Q: What chemical problem does this HK97 gp10 family phage protein pose for a binder?

A: The site is mostly helical and mixes leucines with charged and polar side chains, so a partner must cover greasy surface without stranding polar groups away from water. All structures and binding effects here are computed from modelled interfaces, not measured.

Q: These are the starting sequences.

Target: MERAAVDIDLLAASLRADSSDAGTFVEGLARKLEDLLPGRVKVQRSRSGMFGPKVVRKIAVEAGGQRLELQRTEGNAVETKLARVSGGIVLKSEPVTTDVWLSTLGQVLQAEAERSEQIRQALERLLLN

Starting binder, 63 residues: SLLELRLAIAVVRAEARRRAENGGRGWLTREDVDRIYRNLRRRYPRYGAIIDFAFSAIRRIMQ

Structure prediction before any mutation:
């Protein structure tokens, strides 16, 4: 238990140390999700300033009556939310920790791998290579 | 990146739980899980303790 708590704290500290690189994380995640879940991922991009390139601002993944949202906020932070959706209507939306968000995303990816040989093969490449 | 590592762990954990609920059936075998563990340890040497902790829990689920 103590080692588990220390390992979790180390993981959290590592995320804070990487916060200055949130854009790189978000860009890489968007590309991976678009590959893994075509047609279920919406990515919003906008320019960074007047002359900047388009960068990812928000990622939304739709699965099983849930919408998993990750959004860049001011500075170099992200907000992660889970929304329950029925018939295109948001019934409940709440902020969650990134740990909860990633765990939920993992469940979505696992479930999709059960339904799709193409997604399963893509996940195997990610996991085994 | 740490985010990629966390996602990989989350996927494997989710599959392990699904196998436990499905009588040990799933698309990742115990051998696959061992290979993934070795790959992650190789790719993310700075995070070995986190990987060890996560996979000890995953293996317990699969037993």
């Amino acid at each position: 238990m103590e080692r588990a708590a220390v390992d979790i704290d180390l993981l959290a500290a590592s995320l804070r140390a990487d916060s200055s690189d949130a854009g790189t994380f978000v860009e890489g995640l968007a590309r991976k999700l678009e590959d893994l879940l075509p047609g279920r991922v919406k990515v919003q991009r906008s320019r960074s300033g007047m002359f900047g390139p388009k960068v990812v601002r928000k990622i939304a993944v739709e699965a099983g009556g849930q919408r998993l949202e990750l959004q860049r906020t001011e500075g170099n932070a992200v907000e992660t939310k889970l929304a329950r959706v029925s018939g295109g209507i948001v019934l409940k939306s709440e902020p969650v920790t990134t740990d909860v968000w990633l765990s939920t995303l993992g469940q979505v990816l696992q479930a999709e791998a059960e339904r799709s040989e193409q997604i399963r093969q893509a996940l195997e490449r990610l996991l085994l290579n | 990146s740490l985010l990629e590592l966390r996602l990989a762990i989350a996927v494997v954990r989710a599959e392990a739980r699904r196998r436990a609920e499905n009588g040990g059936r799933g698309w990742l075998t115990r051998e696959d899980v061992d290979r993934i563990y070795r790959n992650l340890r190789r790719r993310y040497p700075r995070y070995g303790a986190i990987i060890d902790f996560a996979f000890s829990a995953i293996r317990r689920i699969m037993q």

What does the replacement L7F do in the binder's first helix?

A: It gives a poorer predicted binder. Leu7 rests against target Leu105 and Leu109, whereas Phe7 cannot be placed reliably. A rigid ring may fit badly among these leucines.

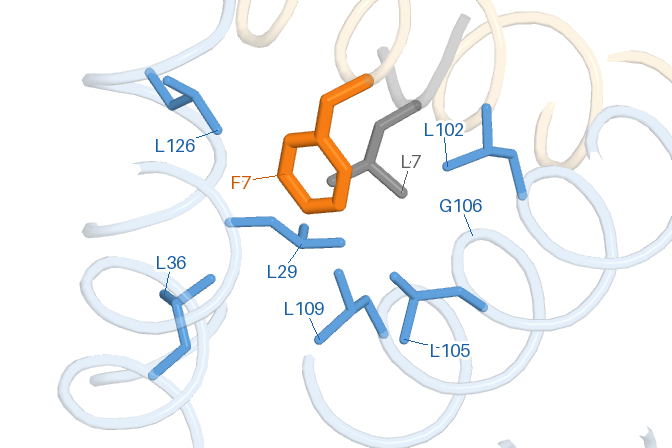
L7F near target Leu105 and Leu109, with the old side chain gray, the new one orange and target residues blue. The close-ups each come from a single predicted structure, whose polar contacts are dashed; the text counts only contacts that most of the models share.

Q: What about L3D, in the same helix?

A: Predicted affinity falls. Leu3 lies against target Phe25 and Leu29, and the Asp3 candidate has no dependable pose. Burying a carboxylate there would probably be costly.

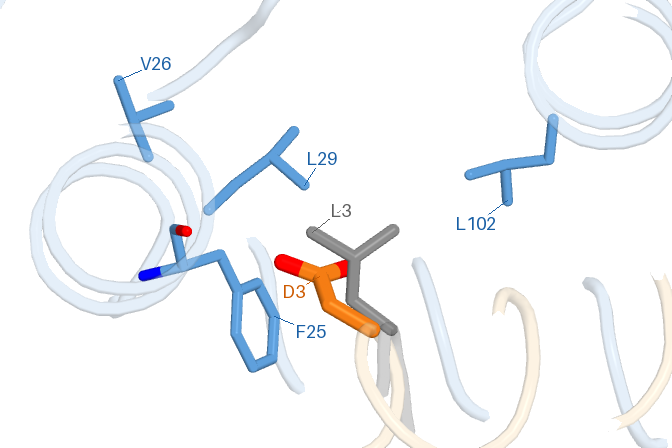
L3D, overlaid on the earlier pose, near target Phe25 and Leu29.

Q: And L3F?

A: It underperforms in silico. Phenylalanine is hydrophobic like the leucine touching target Phe25 and Leu29, yet its pose is uncertain, so the contacts cannot say why.

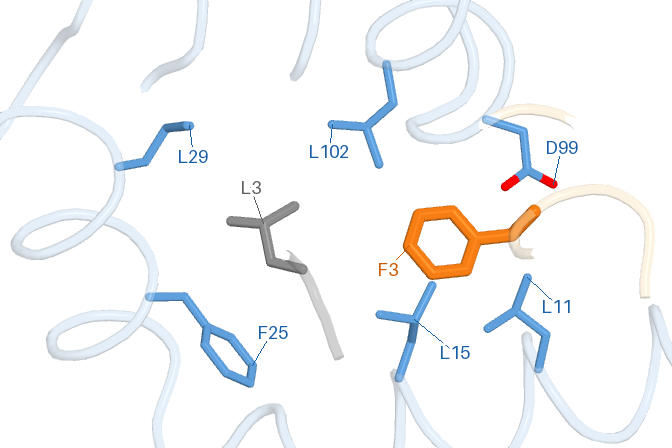
L3F, overlaid on the earlier pose, near target Phe25 and Leu29.

Q: How does R43P fare in the second helix?

A: It is predicted to bind worse. Arg43 meets target Asn129, but no trustworthy arrangement emerges with Pro43. Proline lacks a backbone NH and may disturb the helix besides removing that contact.

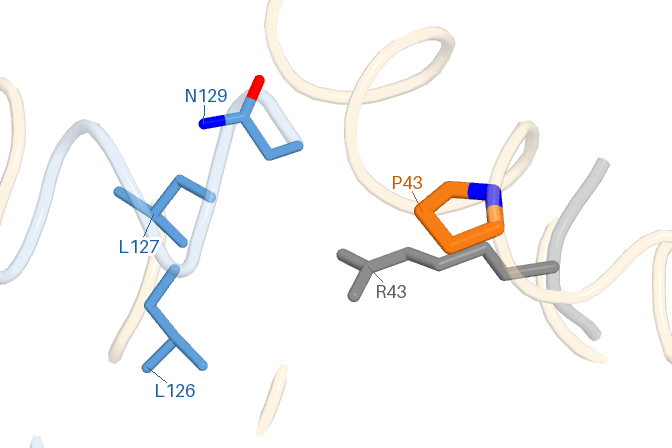
R43P, overlaid on the earlier pose, near target Leu126, Leu127 and Asn129.

Q: What happens with W27D, in a binder loop?

A: This candidate is a poorer predicted binder. Trp27 spreads across target Ala113, Arg120, Leu123 and Glu124, while the Asp27 complex is uncertain. A short acid presumably cannot replace the broad ring.

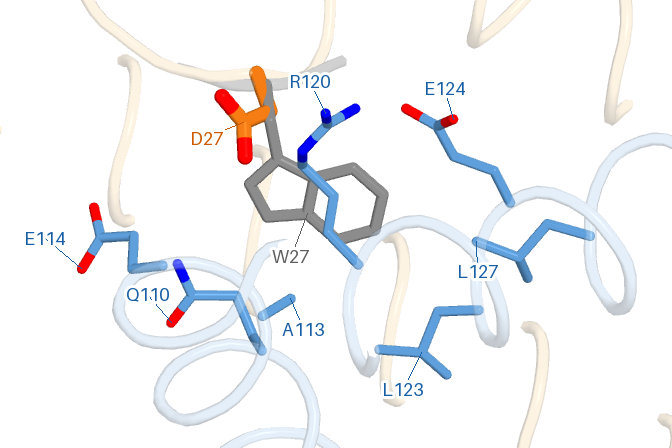
W27D, overlaid on the earlier pose, near target Ala113, Arg120, Leu123 and Glu124.

Q: And F53A, in the third helix?

A: Predicted affinity rises, and this becomes the working design. Phe53 leans on target Ala4 and Asp7, while Ala53 only grazes target Val6. Less contact does not itself explain a gain, though the ring may have been awkward beside the target's N-terminal stretch.

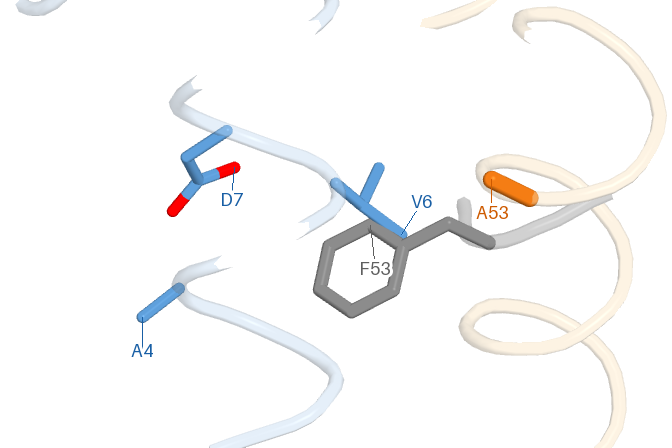
F53A near target Ala4, Val6 and Asp7.

Q: What does A14S do in the first helix?

A: It underperforms the working design in silico. Ser14 touches target Gln107 and Gln110 just as Ala14 does. Elsewhere, binder Val11 gains target Gly106 and binder Leu3 loses target Gly28. The hydroxyl finds no hydrogen bond to the target, and serine favors helices less, so either could be responsible.

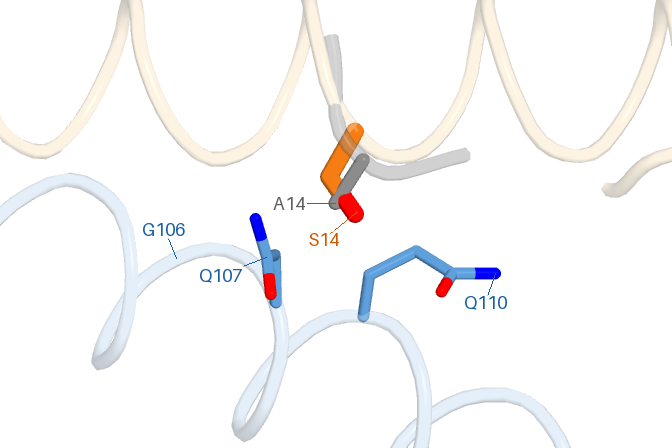
A14S near target Gly106, Gln107 and Gln110.

Q: What about A8L, also in that helix?

A: It is a far better predicted binder and is carried forward. Ala8 scarcely reaches target Leu127, whereas Leu8 settles against it, plausibly filling a hydrophobic gap. The helix's other contacts shift too: binder Leu7 gains target Leu102, binder Leu3 loses target Gly28 and Leu29, and binder Val11 loses target Leu123.

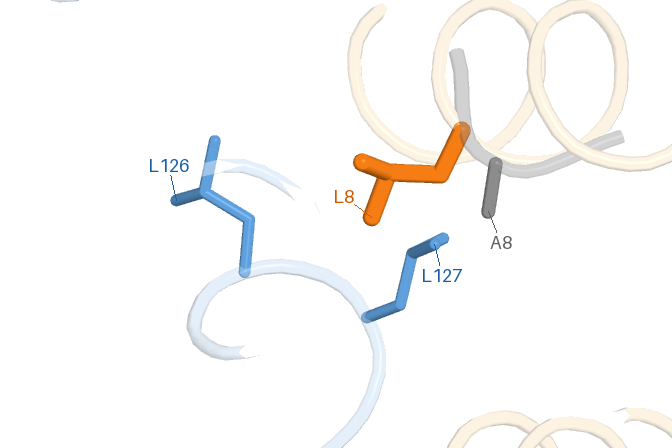
A8L near target Leu126 and Leu127.

Q: How does N39A fare in the second helix?

A: Predicted affinity falls sharply. Asn39 hydrogen-bonds to the backbone of target Leu127 and Leu128 and nestles against Leu128. With Ala39 the pose is unresolved. The amide probably satisfies exposed backbone groups at the end of the target's helix, which a methyl cannot do.

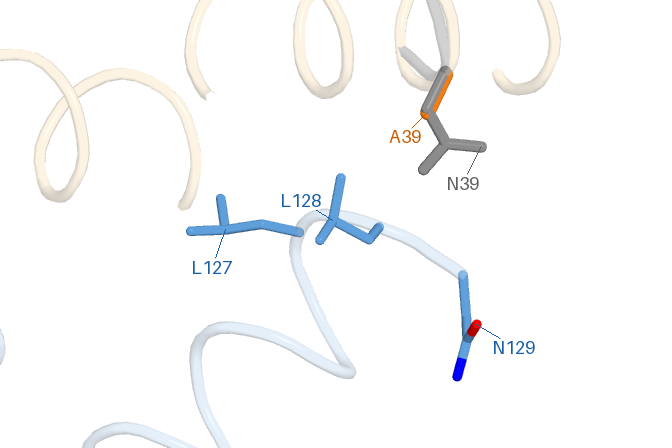
N39A, overlaid on the earlier pose, near target Leu127, Leu128 and Asn129.

Q: And E15A, in the first helix?

A: It outperforms in silico and becomes the working design. Glu15 hydrogen-bonds to target Gln110 but sits close to the negative target Glu114. Ala15 merely brushes Gln110. Shedding a long side chain and its repulsion may be worth more than the bond.

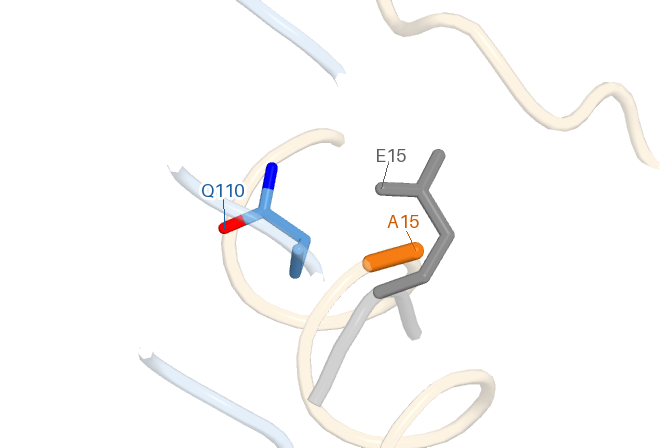
E15A near target Gln110.

Q: What does L3Y do?

A: Predicted affinity is about unchanged, so Leu3 stays. Both side chains touch target Phe25, and with Tyr3, binder Leu7 picks up target Leu109. A ring can therefore be accommodated here, although the phenylalanine result came before the retained replacements and is not directly comparable.

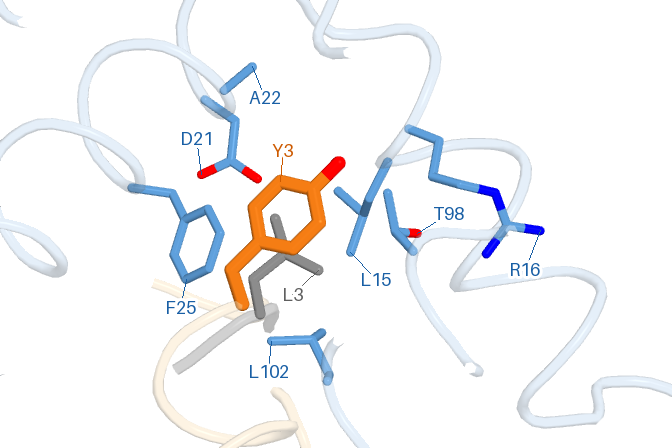
L3Y near target Leu15, Phe25 and Leu102.

Q: What about A15R?

A: It is predicted to bind worse. Where Ala15 hardly meets target Gln110, Arg15 lies along it, hydrogen-bonds to it and forms a salt bridge with target Glu124. However, binder Arg18 loses target Gln110, and binder Trp27 loses target Leu123 and Glu124. Binder Arg60 also comes near the like-charged target Arg3, while binder Leu7 gains target Leu109. The arginine seems to make its contacts at its neighbors' expense.

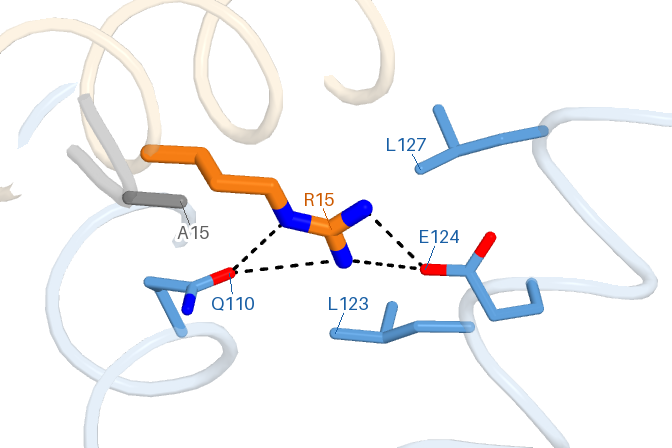
A15R near target Gln110, Leu123, Glu124 and Leu127.

Q: And R17E, in the same helix?

A: It performs much the same in silico and is not kept. Neither Arg17 nor Glu17 stays in contact with the target, which likely explains why reversing the charge matters so little.

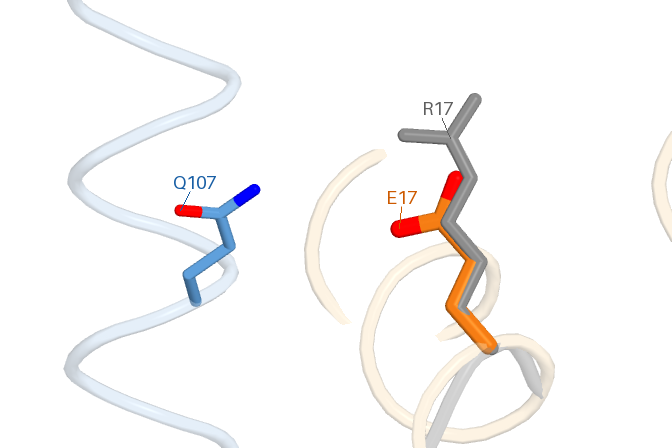
R17E near target Gln107, with the earlier binder overlaid on the new pose.

Q: How does A15Q fare?

A: It is a far poorer predicted binder. Gln15 turns alanine's faint touch on target Gln110 into close contact and a hydrogen bond. Since glutamine is neutral, charge cannot be the whole story. Glutamate, arginine and glutamine all bond to Gln110 and all trail alanine, suggesting that a long polar side chain costs more here than it returns.

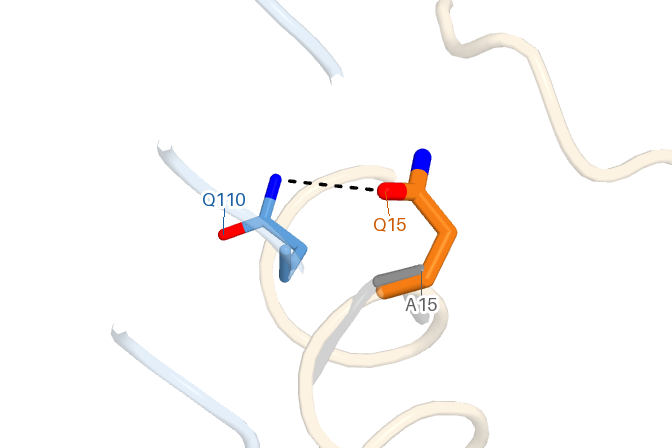
A15Q near target Gln110.

Q: What happens with A14L?

A: Predicted affinity drops steeply. Ala14 sits against target Gln107 and Gln110, while Leu14 meets Gly106 and Gln107 and gives up Gln110. The helices probably approach too closely for leucine. Together with the serine result, this points to a small, nonpolar residue.

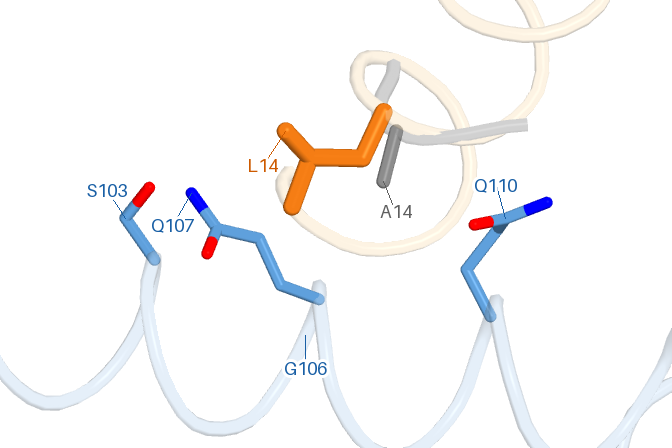
A14L near target Gly106, Gln107 and Gln110.

Q: And A10S, in that same helix?

A: Predicted binding holds level, and Ala10 stays. Alanine skims target Leu102, Ser103 and Gly106, whereas Ser10 hydrogen-bonds to the backbone of Leu102. That bond may only repay the cost of taking the hydroxyl out of water.

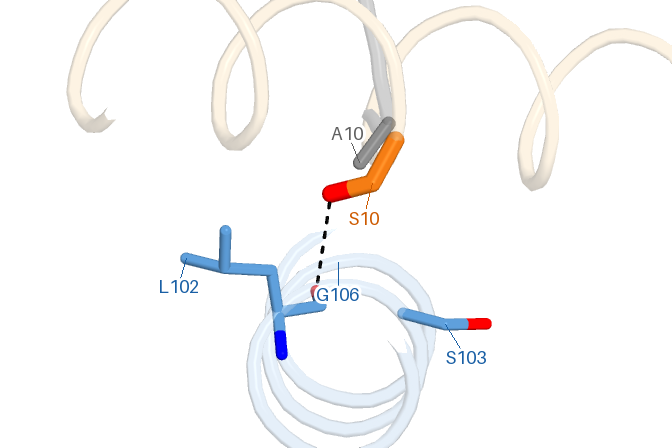
A10S near target Leu102, Ser103 and Gly106.

Q: Which design comes out best overall?

A: The one carrying F53A, A8L and E15A. It is predicted to bind far better than the start, and its interface is modelled with confidence.

Its sequence is: SLLELRLLIAVVRAAARRRAENGGRGWLTREDVDRIYRNLRRRYPRYGAIIDAAFSAIRRIMQ

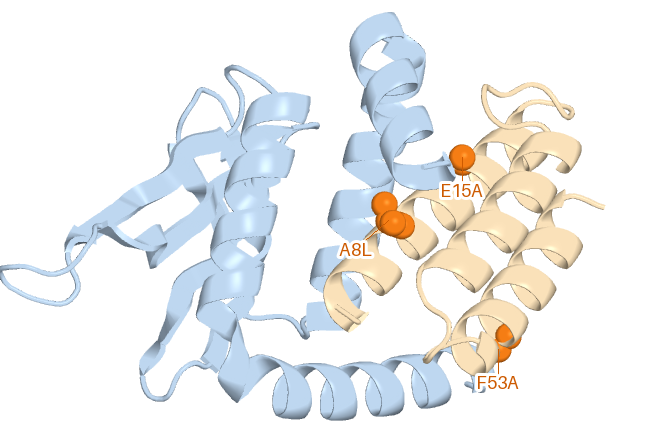
The final complex, with the target pale blue, the binder pale orange and side chains that differ from the start as orange spheres.

Q: So what does this target want from a binder?

A: The predictions favor an aliphatic face on the first helix: Leu7 against target Leu102 and Leu105, Val11 against target Leu109, and Leu8 and Val12 against target Leu127. Leucine or tyrosine at binder position 3 covers target Phe25. Alongside, binder Glu4, Arg6 and Arg18 form salt bridges with target Lys32, Asp99 and Glu114, respectively, though no candidate tests them.

They also favor the broad ring of binder Trp27 over target Ala113, Arg120, Leu123 and Glu124, and a second helix that holds the target's C-terminal end. There binder Ile36 covers target Leu127 and Leu128, while binder Asn39 and Arg43 hydrogen-bond to the target's backbone.

Alanine is favored at binder positions 14, 15 and 53. The choices to avoid, on these predictions, are aspartate at 3 or 27, phenylalanine at 7 and possibly 3, serine or leucine at 14, long polar side chains at 15, removal of the amide at 39, and proline at 43.